# Tuning a nanobody against a TenA family regulator

The target is a bacterial TenA family transcriptional regulator.

Target sequence: MSKVTETSSATRARSVHHPSVKRELSESPHPDWVQRMIPGLQRELAEVLDCPLFRATVEGPLPERSWRNTVKEFFGVVESFPKYMGISLAKTTFGRRPGDALARDWLIGNIRTEARHAQWYIDWAVGLGIRYEELVEHRPGPEVLAVQEFLWSMAYRGSLAESFAAVNYAIEGSTGEWTRLVIPAFRQYFGDDKQTLMWLVEHAEYDDAHPREALELIKLTVTDEADQRKTEYAARRSLQLFRRGFDACHTLHTAPGRGLDPHAL

Starting nanobody, numbered sequentially rather than by an antibody scheme: DVQLVESGGGLVQPGGSLRLSCAASESFFWSFFMAWYRQGPGEQRELVAVIISPDFTKYADSVKGRFTISRDNAKNMVYLLMSNLRPEDTAVYYCNRNFDGPWGQGTQVTVSS

Computed backbone of the complex, before any changes:
């Protein structure tokens, strides 16, 4: 995601992103609990990236039916991203916690950026042959519903740190990685169709700054050891559910009794 | 932006080995997908190897069985172990997360007797 550029010092001295906010979200040393958390999260991310759908996609040809299922199933999650962050924004209160002011400013800027991503996702879905009504009326199966409802639960009932961990760190961060993994197959499939590829390109070329900034915000907003454990759980479970969601979208095309070849489309 | 710096190239005789290194300037956590590319004299850049996990790697047909990609997340490093090198492996080698760039300076590998 592109950052807001510098503004002149004249009448436009203030920008959407105050320079001091950007400096305060620069990567800092990880406290012990974060250092202990990261290897487990890396293992969960590896499981997501190693799922049969992504393996089949990398090996080719593009498993079209599985991707049509996947895109339909996850629309509710993608469309809800600014909403999750809106609920997180409502949790910020000046003077309550270290970092609430930074979190508020970051969320307002990020919500504006993310608000347009739903249309890019719709363009991708239409490119795959999904009708608009089919997409927006789709109801997910149990595995993707679990992803969707877990993120709503973290946004509504979780702490600010839990919400950042599930939504902005785990799901958004891993999305940068899996889109980067699969985009060569989609470029081969769609050629130079930039409009259809926009959602994938934006996420594949997504600056590591957003997930890194989310981790810095987690460090600044976590309240105690119990919240640290809940925050780690939120991130880890999000990735676990994400993997199961992708598996379900691919498994529907390779149902038991047809053999176990994930490339059978 | 994470910067990637390639090293470990050099002059080697046919049949020899080299290990290339790719160092990331910042956290490696979200740089999980990594790849090596190469560009020979007068040729287009081509994908050589990809790593997602130890059990999920992919290689160009021209290097299968001779090259091995690996990573060390604790050191923010990705490696390419090249063995049984041939003159046609002569190229500038690059590591990258994006198939379109931006590209670093790369590291030169020259295989000649």
């Amino acid at each position: 995601m592109s950052k807001v550029t510098e503004t002149s010092s004249a009448t436009r001295a203030r920008s959407v992103h105050h320079p001091s906010v950007k400096r305060e979200l620069s990567e800092s040393p990880h406290p012990d609990w974060v250092q202990r958390m990261i290897p487990g999260l890396q293992r969960e991310l590896a499981e997501v990236l190693d799922c049969p759908l992504f393996r089949a996609t990398v090996e080719g040809p593009l498993p079209e039916r599985s991707w049509r299922n996947t895109v339909k199933e996850f629309f509710g999650v993608v469309e809800s991203f600014p909403k999750y962050m809106g609920i997180s924004l409502a949790k910020t209160t000046f003077g309550r916690r270290p970092g609430d002011a930074l979190a508020r400013d970051w969320l307002i800027g990020n919500i504006r950026t993310e608000a347009r991503h739903a249309q890019w996702y719709i363009d991708w879905a239409v490119g795959l042959g999904i009708r608009y009504e089919e997409l927006v009326e789709h109801r997910p199966g149990p595995e993707v519903l679990a992803v969707q409802e877990f993120l709503w639960s973290m946004a509504y009932r979780g702490s600010l740190a839990e919400s950042f961990a599930a939504v902005n760190y785990a799901i958004e961060g891993s999305t940068g990685e899996w889109t980067r993994l699969v985009i060569p197959a989609f470029r081969q499939y769609f050629g130079d169709d930039k409009q259809t590829l926009m959602w994938l390109v934006e996420h594949a070329e997504y600056d590591d700054a957003h997930p890194r900034e989310a981790l810095e915000l987690i460090k600044l907003t976590v309240t105690d050891e119990a919240d640290q454990r809940k925050t780690e759980y939120a991130a880890r479970r999000s990735l676990q559910l994400f993997r199961r969601g992708f598996d379900a979208c691919h498994t529907l095309h390779t149902a038991p009794g047809r053999g176990l070849d994930p490339h059978a489309l | 932006d994470v910067q990637l710096v390639e090293s470990g190239g050099g002059l080697v005789q046919p049949g020899g080995s080299l290990r290339l290194s790719c160092a990331a300037s910042e956290s490696f956590f979200w740089s999980f997908f990594m790849a090596w590319y190469r560009q020979g004299p007068g040729e287009q850049r081509e994908l050589v190897a990809v790593i997602i996990s130890p059990d999920f790697t992919k290689y160009a047909d021209s290097v299968k069985g001779r090259f091995t990609i690996s990573r060390d997340n604790a050191k923010n490093m990705v490696y390419l172990l090249m063995s049984n090198l041939r003159p046609e492996d002569t190229a500038v080698y690059y590591c990258n997360r994006n198939f379109d760039g931006p590209w670093g300076q790369g590291t030169q590998v020259t295989v000649s007797s």

All structures and binding outcomes here are computed predictions, untested by experiment.

## 1. F32L and I52E

Binder Phe32, in CDR1, rests against target Leu45, Ala46 and Leu49, while Ile52, in CDR2, touches target Leu49 and Leu181. Could F32L with I52E weaken the interaction?

Result: Yes, it likely does, and the starting design remains the baseline. The variant has no reliable modelled pose. Placing a charge among leucines is a plausible cause, though either substitution could contribute.

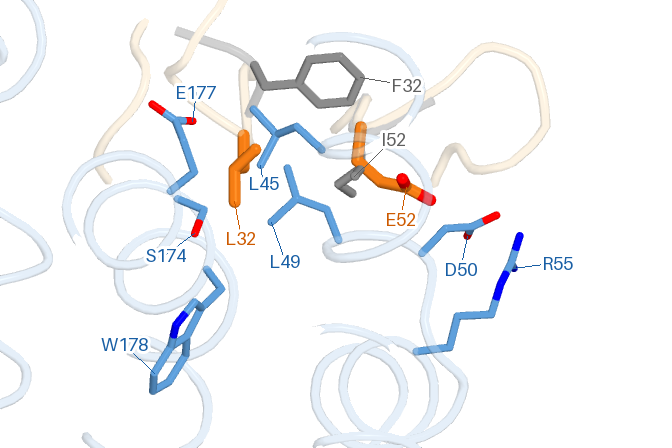
F32L and I52E overlaid on the baseline pose near target Leu45 and Leu49, with old side chains gray, new ones orange and target residues blue. These views use one predicted model apiece and draw its polar contacts as dashes; some don't hold up in repeat predictions, and the text doesn't count them.

## 2. W30N

Binder Trp30 lies against a broad helical patch that includes target Leu45, Tyr169, Gly173, Glu177 and Pro211. What does W30N mean for binding?

Result: Reduced binding is predicted, so Trp30 stays. No convincing complex emerges. A small, polar asparagine probably cannot cover the surface that the tryptophan ring buries.

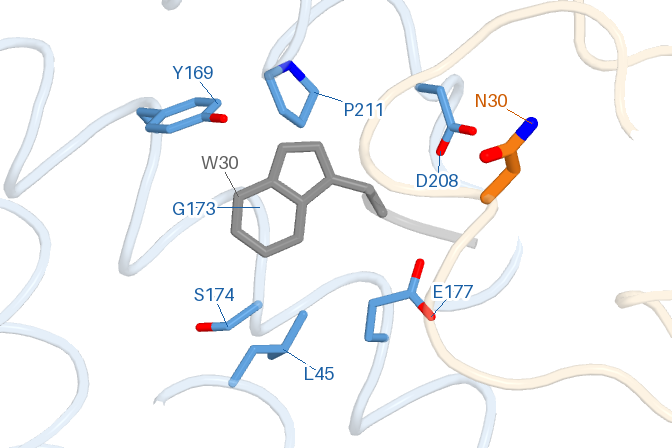
W30N overlaid on the baseline pose beside target Leu45, Tyr169 and Pro211.

## 3. F29Y, W30F, F32I and F33V

Alongside binder Trp30 and Phe32, Phe29 touches target Ile38, Leu41, Gln42 and Tyr169, and Phe33 touches target Arg180 and Leu181. Which way does binding move with F29Y, W30F, F32I and F33V?

Result: Upward, by prediction, and all four enter the baseline. Tyr29 meets target Ile38 and makes a backbone hydrogen bond with Gln42. Phe30 still covers target Leu45, Tyr169 and Gly173. Ile32 and Val33 sit against the target's leucines and keep their backbone bonds to its Glu177. The patch seems to accept smaller hydrophobic side chains, but no single substitution can take the credit.

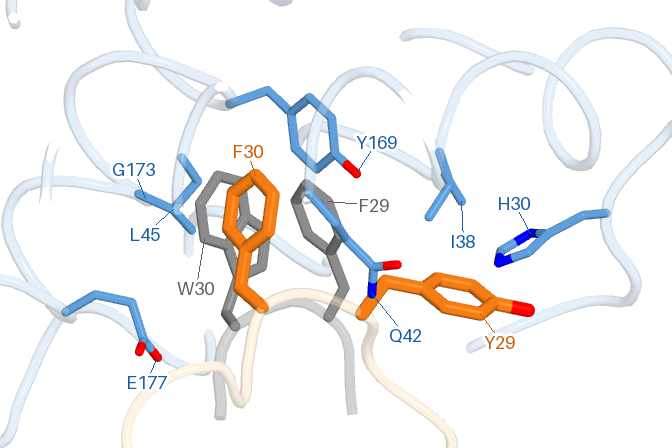
W30F and F29Y with target Ile38, Gln42, Leu45 and Tyr169.

## 4. I52R and N98S

Binder Ile52 contacts target Leu49 and Leu181, whereas Asn98, in CDR3, only grazes target Arg180. If I52R and N98S were the only differences from the baseline, would binding remain the same?

Result: No, it is predicted to fall sharply, and neither is kept. The variant cannot be placed with confidence. Both charges tried at position 52 accompany losses, suggesting that the leucines need a nonpolar partner, although neither is tested alone.

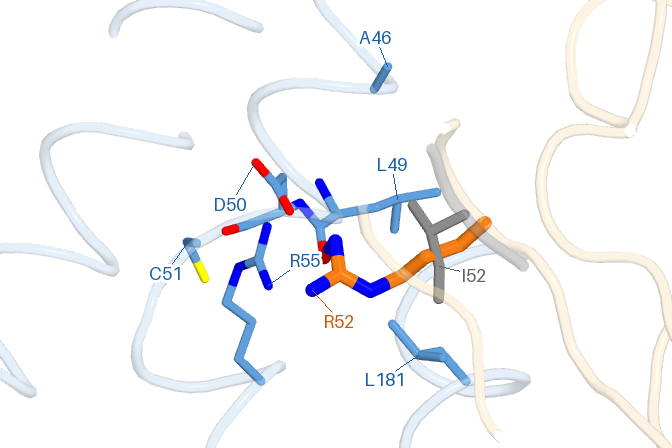
I52R near target Leu49, Asp50, Arg55 and Leu181.

## 5. S27T, Y29I, D55E and N98G

Binder Ser27 hydrogen-bonds to target Glu27, and binder Tyr29 and Asp55 make backbone bonds with target Gln42 and Arg55, respectively. Asn98 skims target Arg180. Do S27T, Y29I, D55E and N98G hurt binding?

Result: Yes, predicted binding suffers, and the baseline stands. Ile29 touches target Leu41, Gln42 and Tyr169, but all three hydrogen bonds disappear and Gly98 has no lasting contact. The new packing may not repay those losses.

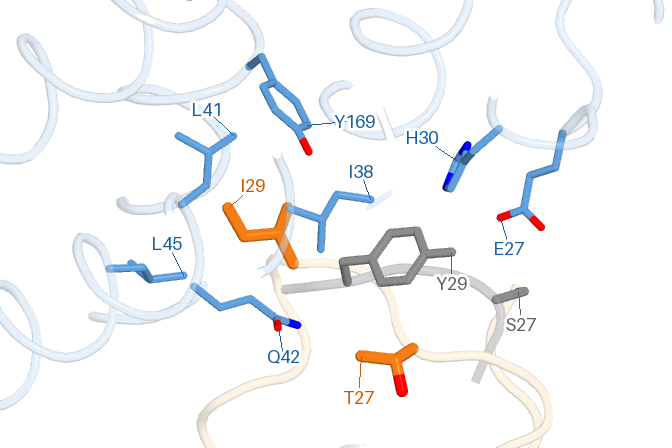
Y29I and S27T with target Glu27, Leu41, Gln42 and Tyr169.

## 6. T57R and F99Y

Binder Thr57 brushes target Glu59, and Phe99, in CDR3, lies against target Arg180, Ile183, Arg187 and Glu205. Could T57R with F99Y weaken the interaction?

Result: Yes, weaker binding is expected, so both are dropped. Tyr99 gains hydrogen bonds to target Arg187 and Glu205, Arg57 finds no steady partner, and binder Arg97 loses its salt bridge to target Glu177. The added bonds may bring little because they replace bonds to water.

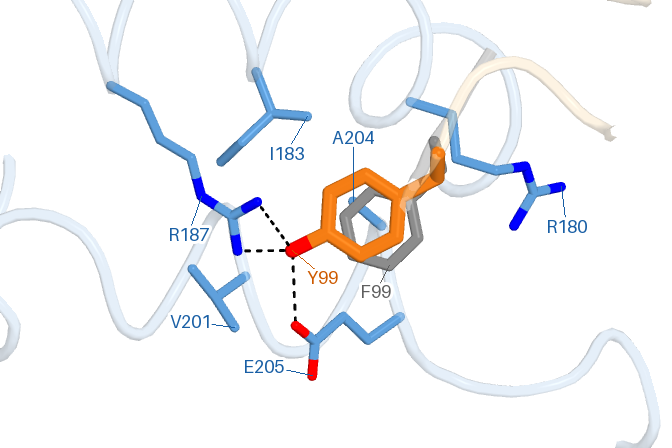
F99Y among target Arg180, Arg187, Ala204 and Glu205.

## 7. I32N and F56Y

Binder Ile32 nestles against target Gln42, Leu45 and Leu49, while Phe56, in CDR2, covers target Asp50, Arg55 and Val58. How would you sum up the effect of I32N with F56Y?

Result: Greatly reduced binding is predicted, and the baseline holds. With no dependable pose, the cause is uncertain. Both substitutions bring polar groups to packed surfaces, where shedding water may be costly.

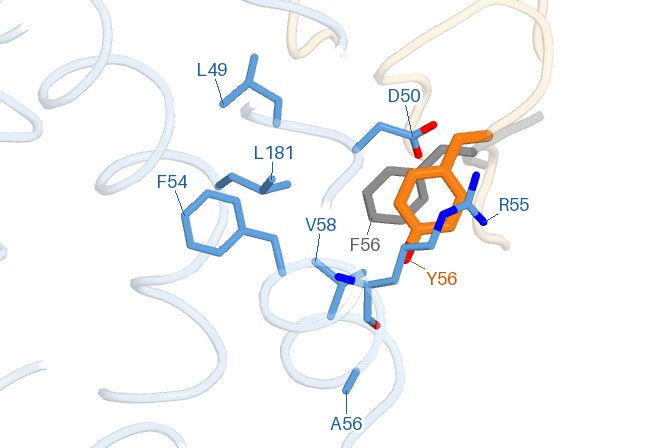
F56Y overlaid on the baseline pose near target Asp50, Arg55 and Val58.

## 8. I52V and D100G

Binder Ile52 sits against target Leu49 and Leu181, while Asp100, in CDR3, has no consistent contact in this baseline. Which direction does binding take with I52V and D100G?

Result: Predicted binding rises, and both are carried forward. Val52 keeps both leucine contacts, Gly100 has no steady partner, and binder Tyr29 now reaches target Leu41. Valine preserves the site's nonpolar character, but the contacts do not reveal which substitution brings the gain.

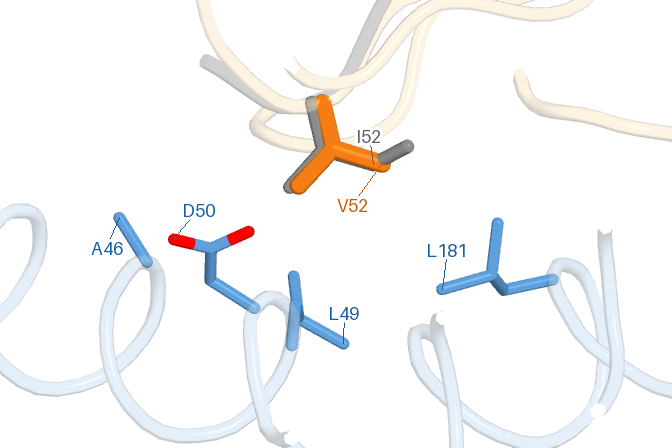
I52V beside target Leu49 and Leu181.

## 9. F99A

In the current baseline, binder Phe99 leans on target Ile183 and Pro184. If F99A were the only difference, would binding remain the same?

Result: No, it is predicted to increase, and Ala99 joins the baseline. Alanine touches target Arg180 and Ala204, and binder Asp1 no longer sits near the like charge of target Asp207. A small side chain may let CDR3 settle more comfortably than either aromatic ring tried here.

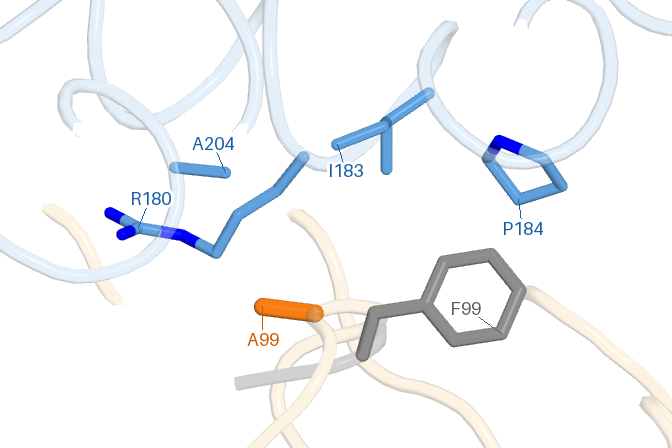
F99A with target Arg180, Ile183, Pro184 and Ala204.

## 10. F28S

Binder Phe28, in CDR1, makes only glancing contact with target Gln42. Does F28S hurt binding?

Result: No, predicted binding is essentially unchanged, and the baseline keeps Phe28. Serine touches target Gln42 just as lightly, so the ring probably contributes little in this pose. Binder Glu26 also moves clear of target Glu27, without evident benefit.

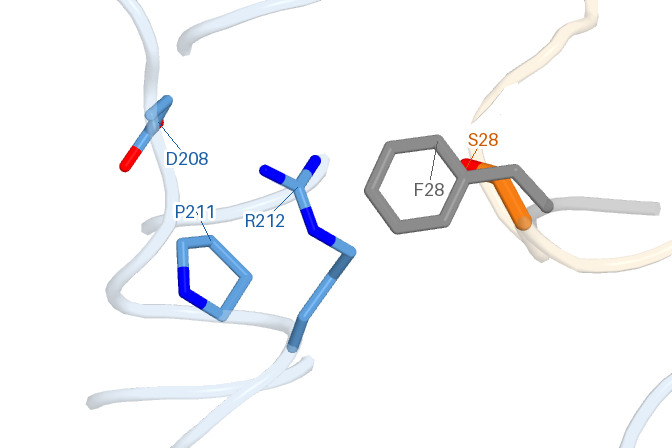
F28S with target Asp208, Pro211 and Arg212.

## 11. D55N and G100L

Binder Asp55 makes a backbone hydrogen bond with target Arg55, and Gly100 scarcely reaches target Arg187. Could D55N with G100L weaken the interaction?

Result: Yes, it is expected to, and neither is retained. Asn55 keeps the bond and Leu100 meets target Glu205, but binder Arg97 loses its salt bridge to target Glu177. Removing a negative charge near an arginine, or pressing leucine against a glutamate, could explain the decline.

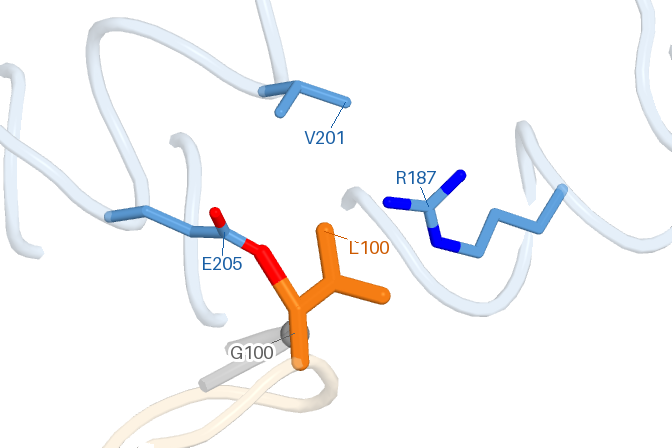
G100L near target Arg187, Val201 and Glu205.

## 12. S31L, I32P, V33L and D55S

Binder Ile32 and Val33 cover the target's leucines and form backbone bonds with its Glu177, which binder Ser31 lightly touches. Asp55 bonds to target Arg55. What is the consequence of S31L, I32P, V33L and D55S together?

Result: Much weaker binding is predicted, leaving the baseline in place. The backbone bonds at binder positions 32, 33 and 55 all vanish. Pro32 loses target Leu45 and Leu49, though Leu33 still reaches target Leu181. Proline lacks an amide hydrogen and constrains the loop, making it the likeliest culprit, although it is not tested alone.

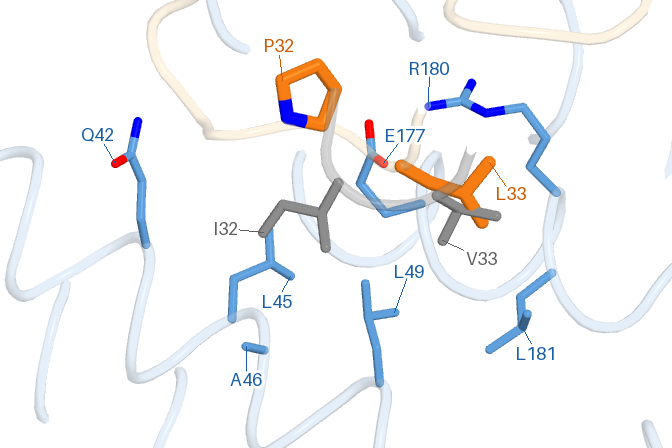
I32P and V33L with target Leu45, Leu49, Glu177 and Leu181.

## 13. Y29D, F30H, I32Y and D55E

Binder Tyr29 and Phe30 both contact target Leu45 and Tyr169. Ile32 meets target Leu45 and Leu49, and Asp55 bonds to target Arg55. Where does binding go with Y29D, F30H, I32Y and D55E?

Result: Downward, according to the prediction, so none is adopted. His30 hydrogen-bonds to target Tyr169, Tyr32 bonds to the backbone of target Gln42, and Glu55 keeps its backbone bond. However, Asp29 gives up the tyrosine's packing and lies near the negative target Glu27, while His30 loses target Leu45. These costs may outweigh the new bonds.

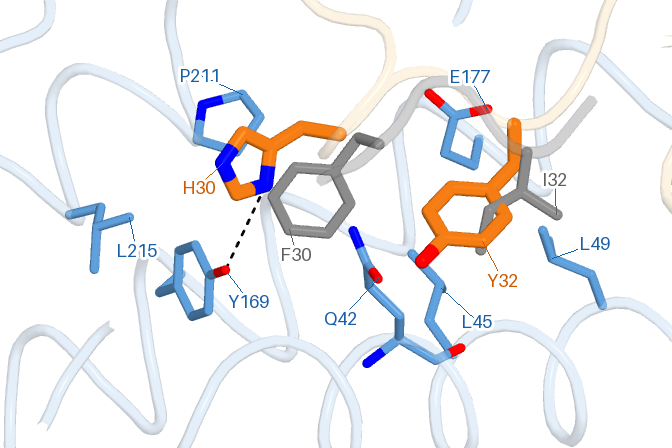
F30H and I32Y among target Gln42, Leu45, Leu49 and Tyr169.

## 14. Y29E and T57I

Binder Tyr29 lies against target Leu41, Gln42, Leu45 and Tyr169, while binder Thr57 has no stable contact. With only Y29E and T57I changed, would binding remain the same?

Result: No, it is predicted to increase, and both are kept. Glu29 touches target Ile38, makes a backbone bond with target Gln42 and hydrogen-bonds to target Tyr169. Binder Phe30 and Ser31 gain backbone bonds to target Arg180 and Glu177, respectively. Ile57 still lacks a steady partner, so glutamate, with its longer reach than aspartate, is the likelier contributor. Binder Arg97 loses its bridge to target Glu177 here too, so that loss need not mean a poorer design.

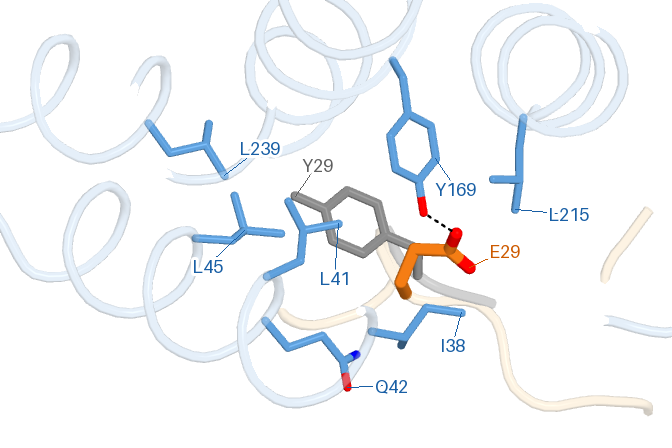
Y29E beside target Ile38, Gln42 and Tyr169.

## What the target wants from a binder

Variant 14 is the best design overall and is predicted to bind far better than the start. It carries F29E, W30F, F32I, F33V, I52V, T57I, F99A and D100G.

Final sequence: DVQLVESGGGLVQPGGSLRLSCAASESFEFSIVMAWYRQGPGEQRELVAVIVSPDFIKYADSVKGRFTISRDNAKNMVYLLMSNLRPEDTAVYYCNRNAGGPWGQGTQVTVSS

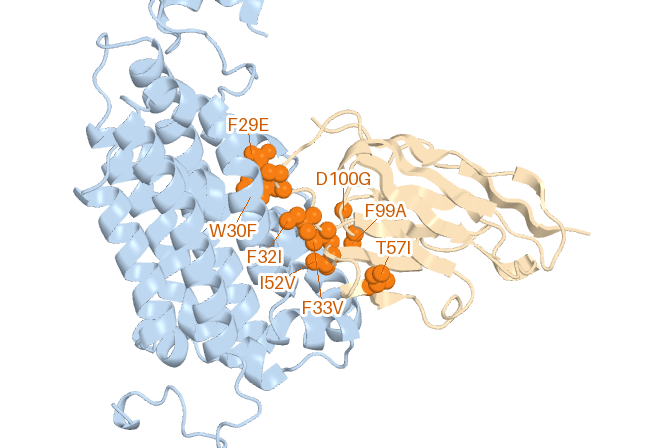
The final complex, with the target pale blue, the binder pale orange and side chains that differ from the start as orange spheres.

The predictions favor a hydrophobic CDR1 core: an aromatic ring at binder position 30, with Ile32 and Val33, covering target Leu45, Leu49, Tyr169 and Leu181. Binder positions 31 to 33 supply backbone bonds to target Glu177, and position 29 does well with glutamate, which both packs and hydrogen-bonds.

In CDR2, they favor a compact nonpolar residue at 52, with Asp55 and Phe56 retained against target Arg55. In CDR3, they favor small residues at 99 and 100, while binder Arg97 pairs with target Asp208.

Designs with a charge at 52, asparagine at 30, or asparagine or proline at 32 are predicted to bind less well, though most of this evidence comes from combined substitutions. The models suggest avoiding extra hydrogen bonds that come at the expense of the hydrophobic core.